# Reading a minibinder interface on a HicA family toxin

A phenylalanine sits in a loop rich in glycine and serine, beside strands bearing both hydrophobic and charged side chains. This is the site on our target, a type II toxin-antitoxin system HicA family toxin from the Bacteroidota/Chlorobiota group.

Target sequence: MKSKALFEEMVEILKSIGYTVRKDNGSFTGGACIVKEQKLIVLNKNYPIEAYLDILASILYDYLDKIYIKPKVREFIESEGKKVSTPIEIIVNK

Starting minibinder, 86 residues: NQEEDKLSEEEFLEAIDEIIEEGNEDEASMHFIALYYIMEDQGLSKKVQKKVLKDFYKKFKKKYSKKANKELRKAYRRLIKRIKKQ

The two are predicted to dock like this:
């Protein structure tokens, strides 16, 4: 599966479970920010698509047992999503 | 619009405290940008957006290194300029 098609597929999966994906400039690597029920992914415009694939795979890794993901996409997440980078979840309760 | 899905100004200020407490100074500009997008998506006024970002910037400056503050200042100035153009 080509990198662009894989990226678009993973973005659609993340949108289907409530994420918004944005691209912007900065010195950050990228990742997820979750505030209450607001789920946002910020990607760095200065990084190549391969970096986006790694970030999205690491986020989706936690969903492998929770949602259906087609086999080729699942294989990629299983192989590349094991990075120890956990998205910072900001929970605003009460 | 559902009331339960919208964040209040106070909830944004609480989110700032969590970001600073648990956050990595190398990723601070990402969280800063994320808060901006969440506020924009909710349709918060320009005044409230600027206030929340200013509060983040002030609190971050007190806690983190000059190097990290330099990078966050760049993001802050860019986002404030973006808000003014809305």
């Amino acid at each position: 599966m080509k990198s662009k098609a894989l990226f678009e597929e993973m973005v659609e999966i993340l949108k289907s479970i409530g994420y918004t994906v944005r691209k912007d400039n900065g010195s950050f690597t990228g990742g997820a920010c979750i505030v209450k029920e607001q789920k946002l992914i910020v990607l760095n415009k200065n990084y190549p698509i391969e970096a986006y694939l790694d970030i999205l795979a690491s986020i989706l890794y936690d969903y492998l047992d929770k949602i259906y993901i087609k086999p080729k996409v699942r294989e990629f997440i299983e192989s590349e999503g094991k990075k120890v980078s956990t998205p910072i979840e900001i929970i605003v309760n009460k | 619009n559902q009331e339960e899905d919208k964040l209040s100004e106070e909830e944004f200020l609480e989110a700032i405290d969590e970001i600073i407490e648990e956050g990595n100074e190398d990723e601070a500009s990402m969280h800063f940008i994320a808060l901006y997008y969440i506020m924009e998506d909710q349709g918060l006024s320009k005044k409230v957006q600027k206030k929340v970002l200013k509060d983040f910037y002030k609190k971050f400056k007190k806690k983190y290194s000059k190097k990290a503050n330099k990078e966050l200042r760049k993001a802050y100035r860019r986002l404030i300029k973006r808000i003014k153009k809305q």

All structures and outcomes here are computed, and none has been checked by experiment.

The binder's second helix lies across the site, from target F28 to target R22. Its opening loop and first helix reach target V35, K36 and V92, while its fourth helix meets target D24. Every substitution is in the binder, and each trial is built on and compared with the current lead, initially the starting design.

## 1. S29G and I33L

Do S29G and I33L help or hurt? Neither, by prediction. In helix 2, binder S29 only grazes target S27 and F28, so glycine has little contact to lose. Leucine packs against target D24 and F28 just as isoleucine does. The starting design stays.

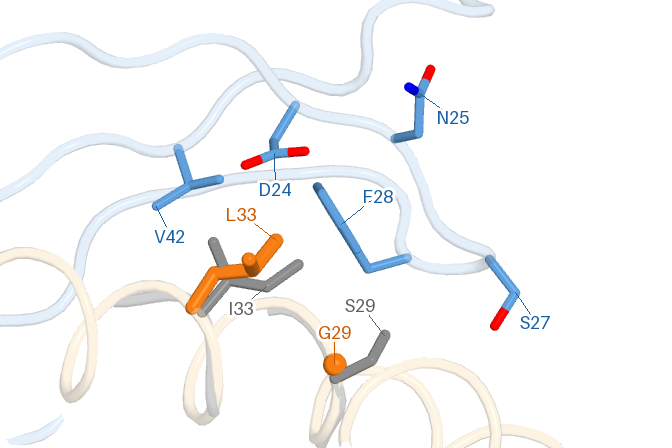
I33L and S29G near target D24, S27 and F28, with old side chains gray, new ones orange and target residues blue. Each close-up shows one of several predicted models, with close polar atoms joined by dashes; only those that persist from model to model count as bonds in the text.

## 2. E4P and S29E

What do E4P and S29E do to binding? They enhance it in the model, and both carry forward. The longer glutamate hydrogen-bonds to target S27 and packs against F28, while binder D26 gains hydrogen bonds to target T29. In the opening loop, proline gives up a backbone hydrogen bond to target K36. A better grip on the phenylalanine's loop may explain the gain, though neither substitution is isolated.

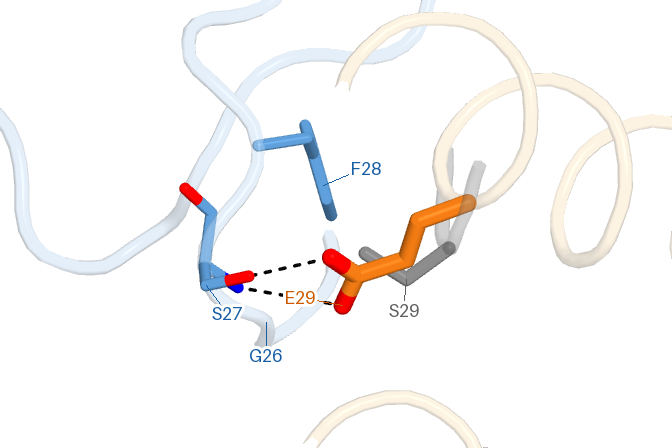
S29E beside target G26, S27 and F28.

## 3. I16V and D41L

Should we expect improvement from I16V and D41L? No, expect no meaningful change. Position 16 in helix 1 makes no steady target contact either way. In helix 2, D41L trades a salt bridge with target R22 for packing on T20, apparently an even exchange. Neither is kept.

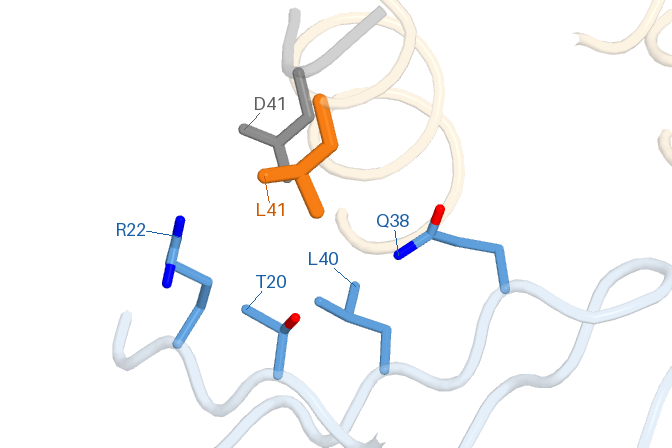
D41L near target T20 and R22.

## 4. H31A and I80V

Do H31A and I80V help or hurt? They are predicted to help, and both join the current lead. Histidine in helix 2 packs on target C33 and I88, whereas alanine merely brushes C33 and I90. Position 80 in helix 4 has no steady target contact. Removing bulk may let the binder settle differently, since new backbone hydrogen bonds reach target E37 and N93, but the credit cannot be divided.

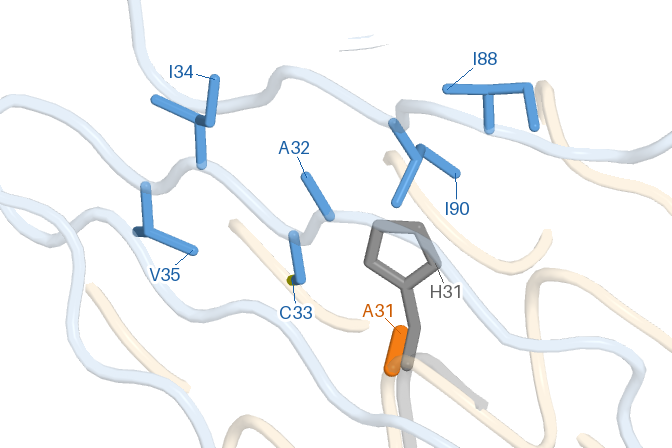
H31A near target C33, I88 and I90.

## 5. A15H and E71R

How does binding respond to A15H and E71R? Predicted binding drops sharply, so both are discarded. Alanine in helix 1 packs on target V35; histidine also reaches V92, but the binder's opening loop loses contacts with target E37 and Q38. Position 71 in helix 4 still packs on target S27. Crowding at 15 is plausible, although the charge reversal could contribute.

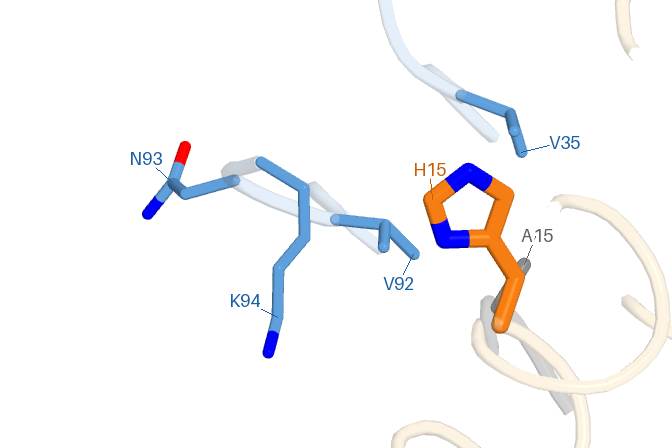
A15H near target V35 and V92.

## 6. D5H and R78F

Would D5H and R78F improve the binder? No, expect a steep decline. Histidine keeps the opening loop's backbone hydrogen bonds to target E37 and Q38. Phenylalanine in helix 4, however, loses arginine's salt bridge with target D24 and hydrogen bond to the N25 backbone, making it the likelier culprit. The current lead stands.

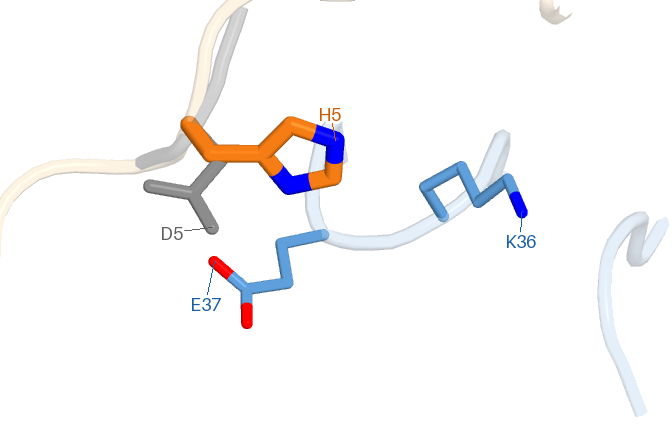
D5H beside target K36 and E37.

## 7. N24D and D26N

Do N24D and D26N help or hurt? The prediction is neither, and they are left behind. Loop position 24 loses only a glancing contact with target P87. In helix 2, D26N gives up hydrogen bonds to target T29, perhaps offset by binder E27 packing on target I88 and I90.

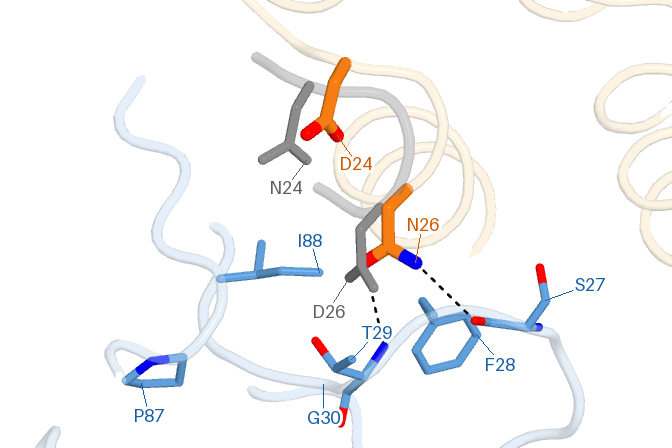
D26N and N24D near target F28, T29 and P87.

## 8. L7V and I33V

What follows from L7V and I33V? Computed binding is essentially unaltered, so neither is adopted. Valine 7 retains target V35 and K36 but loses Q38. Valine 33 keeps target D24 and exchanges F28 for V42. Both positions seem to accept a shorter hydrophobic side chain.

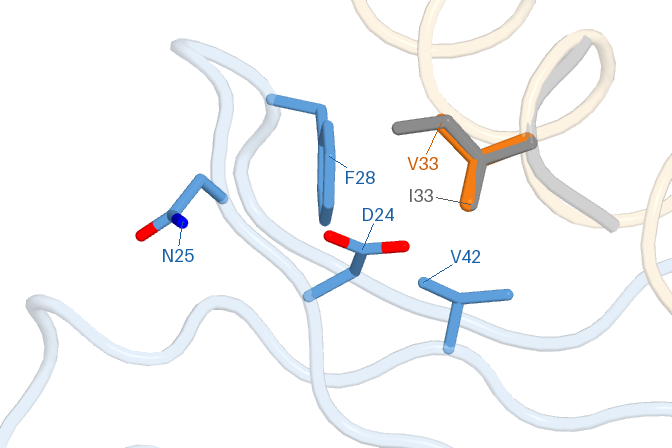
I33V near target D24, F28 and V42.

## 9. E18L and D41L

Should E18L and D41L bring improvement? No, expect much the same binding, and the same current lead. In helix 1, glutamate packs on target V92 and hydrogen-bonds to the N93 backbone; leucine packs on I90 instead. D41L again swaps target R22 for T20. Hydrophobic contact apparently substitutes for polar contact here.

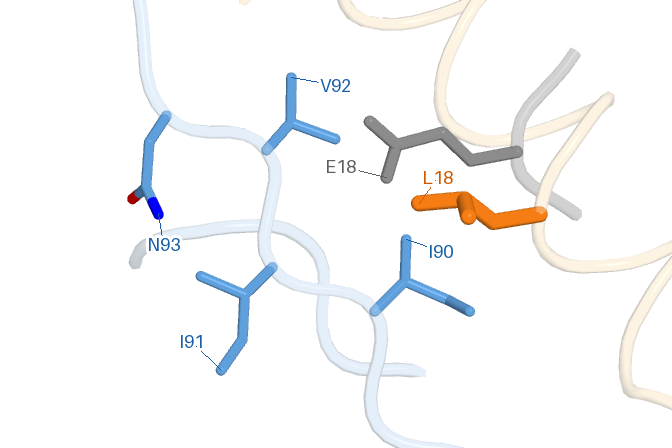
E18L near target I90, V92 and N93.

## 10. D5N and D26T

Do D5N and D26T help or hurt? Neither, according to the model, so neither stays. Asparagine removes a like-charge pairing with target E37 and keeps the backbone hydrogen bond to Q38. Threonine holds target F28 but releases T29. Any electrostatic relief yields no net gain.

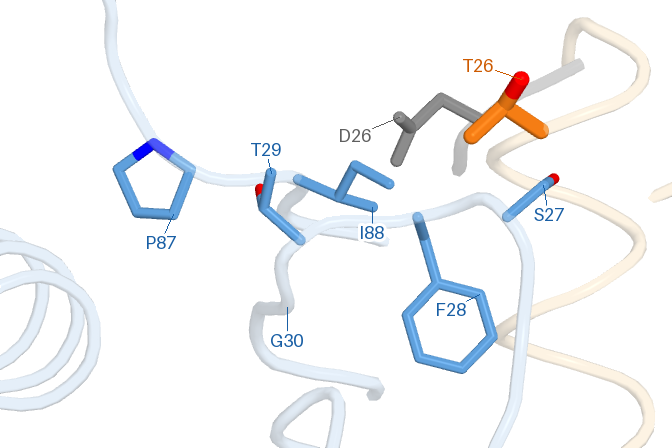
D26T near target F28 and T29.

## 11. D5I and A15R

What is the consequence of D5I and A15R? Modelled binding is greatly reduced, and both are dropped. Isoleucine packs on target K36 but loses the backbone hydrogen bonds to E37 and Q38. Arginine shifts from target V35 to V92. Bulk at 15 again accompanies a loosened opening loop, though either substitution could be responsible.

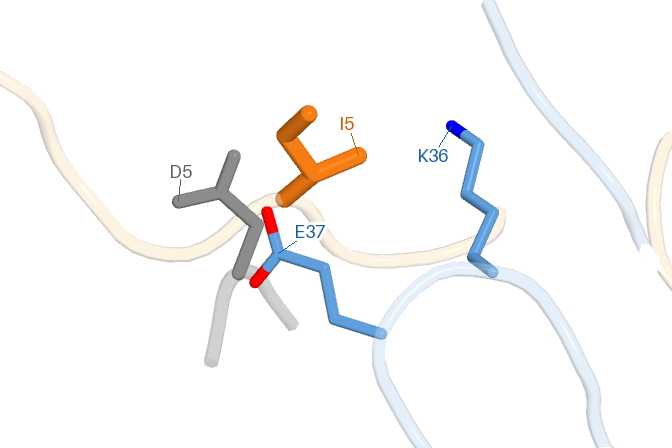
D5I beside target K36 and E37.

## 12. L7N and E29R

Can we expect L7N and E29R to improve things? No, predicted binding hardly moves, and the current lead holds. Asparagine loses leucine's packing on target V35, K36 and Q38. Arginine releases target F28 but still hydrogen-bonds to the S27 backbone, so a negative charge at 29 seems dispensable. The contacts do not explain why these losses cost so little.

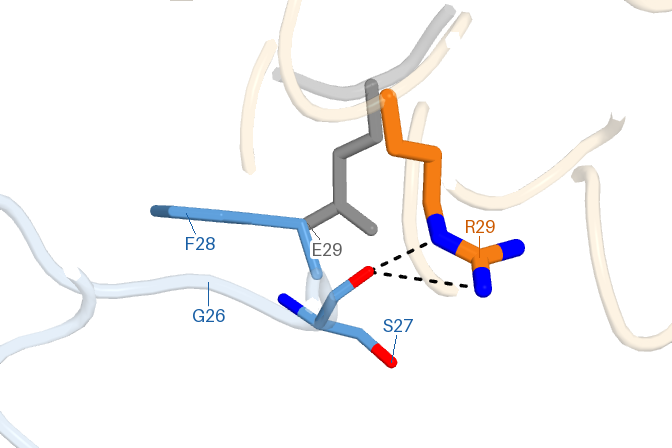
E29R beside target G26, S27 and F28.

## 13. A15P and I33L

Do A15P and I33L help or hurt? They hurt in the prediction and are set aside. Leucine preserves packing on target D24 and F28 and was tolerated in trial 1, so suspicion falls on proline. It moves from target V35 to V92 and, lacking a backbone amide hydrogen, may distort helix 1.

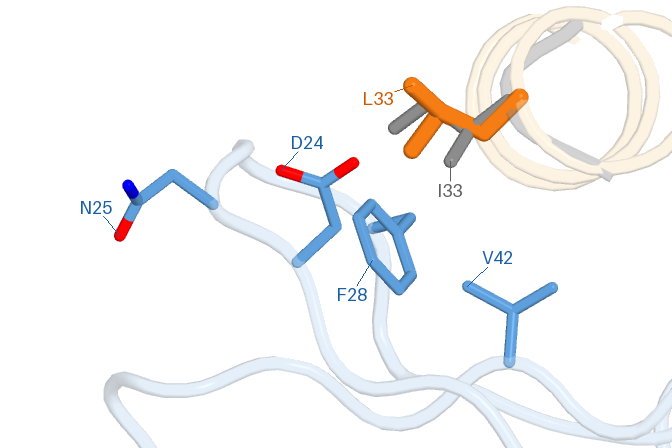
I33L near target D24 and F28.

## 14. A34V and R78K

How does binding fare with A34V and R78K? It is predicted to fall heavily, so neither is retained. Valine in helix 2 packs on target C33 and L40, as alanine does. Lysine keeps the salt bridge with target D24 and the hydrogen bond to N25, but loses packing there. Such similar contacts leave the large drop unexplained, though branched valine may fit poorly.

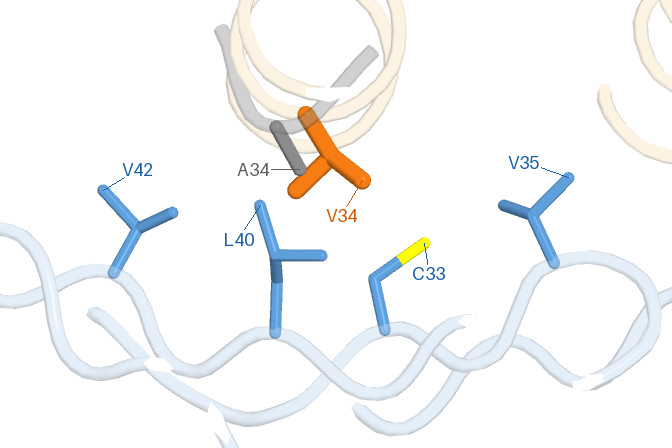
A34V near target C33 and L40.

## 15. A34M and Y37F

Should we expect a better binder from A34M and Y37F? No, expect a large decline; the current lead remains. Methionine adds contacts with target G31, A32 and V42, possibly overfilling the space. One helical turn along, phenylalanine still packs on target R22 and D24 but lacks tyrosine's hydroxyl and its hydrogen bond to D24. Either change could matter.

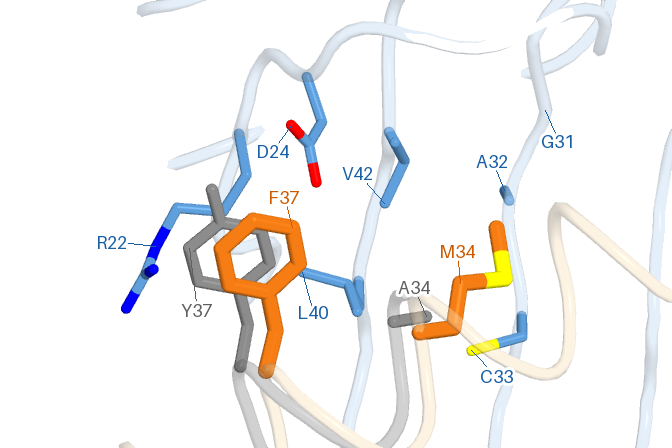
A34M and Y37F near target R22, D24, C33 and V42.

## 16. E18Q and D26T

Do E18Q and D26T help or hurt? Neither is the computed answer, and they are not taken forward. Glutamine keeps glutamate's contacts with target V92 and N93 and adds a hydrogen bond to the I91 backbone. Threonine again releases target T29, whose hydrogen bonds appear expendable.

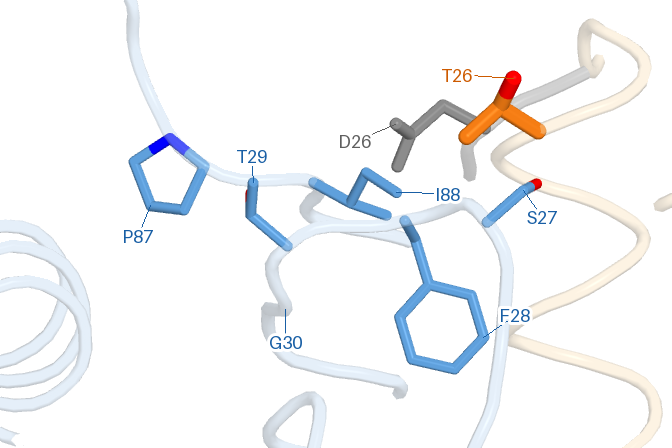
D26T near target F28 and T29.

## What this target wants

The best design comes from trial 4 and carries E4P, S29E, H31A and I80V. Its predicted binding is far better than the start's, with a confidently modelled interface.

Final sequence: NQEPDKLSEEEFLEAIDEIIEEGNEDEAEMAFIALYYIMEDQGLSKKVQKKVLKDFYKKFKKKYSKKANKELRKAYRRLVKRIKKQ

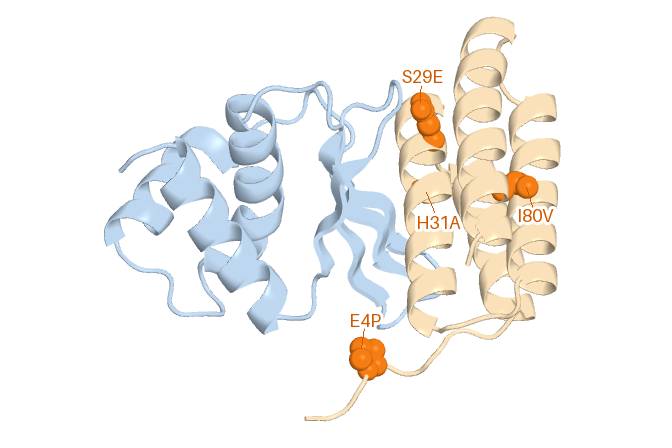
The final complex, with the target pale blue, the binder pale orange and side chains that differ from the start as orange spheres.

The predictions favor a hydrophobic face on helix 2, with binder M30, I33 and I38 covering a patch from target F28 to L40. They favor polar partners for target D24, supplied by binder Y37, R78 and R82, and a long polar side chain at 29 to reach target S27. Alanine suits binder positions 15, 31 and 34, near target V35 and C33. In the opening loop, aspartate or asparagine at 5 supports backbone hydrogen bonding to target Q38.

Binder positions 7, 18, 26 and 41 tolerate the alternatives tried. The predictions argue against bulk or proline at 15, larger residues at 34, histidine or isoleucine at 5, and replacing Y37 or R78, although each warning rests on paired substitutions.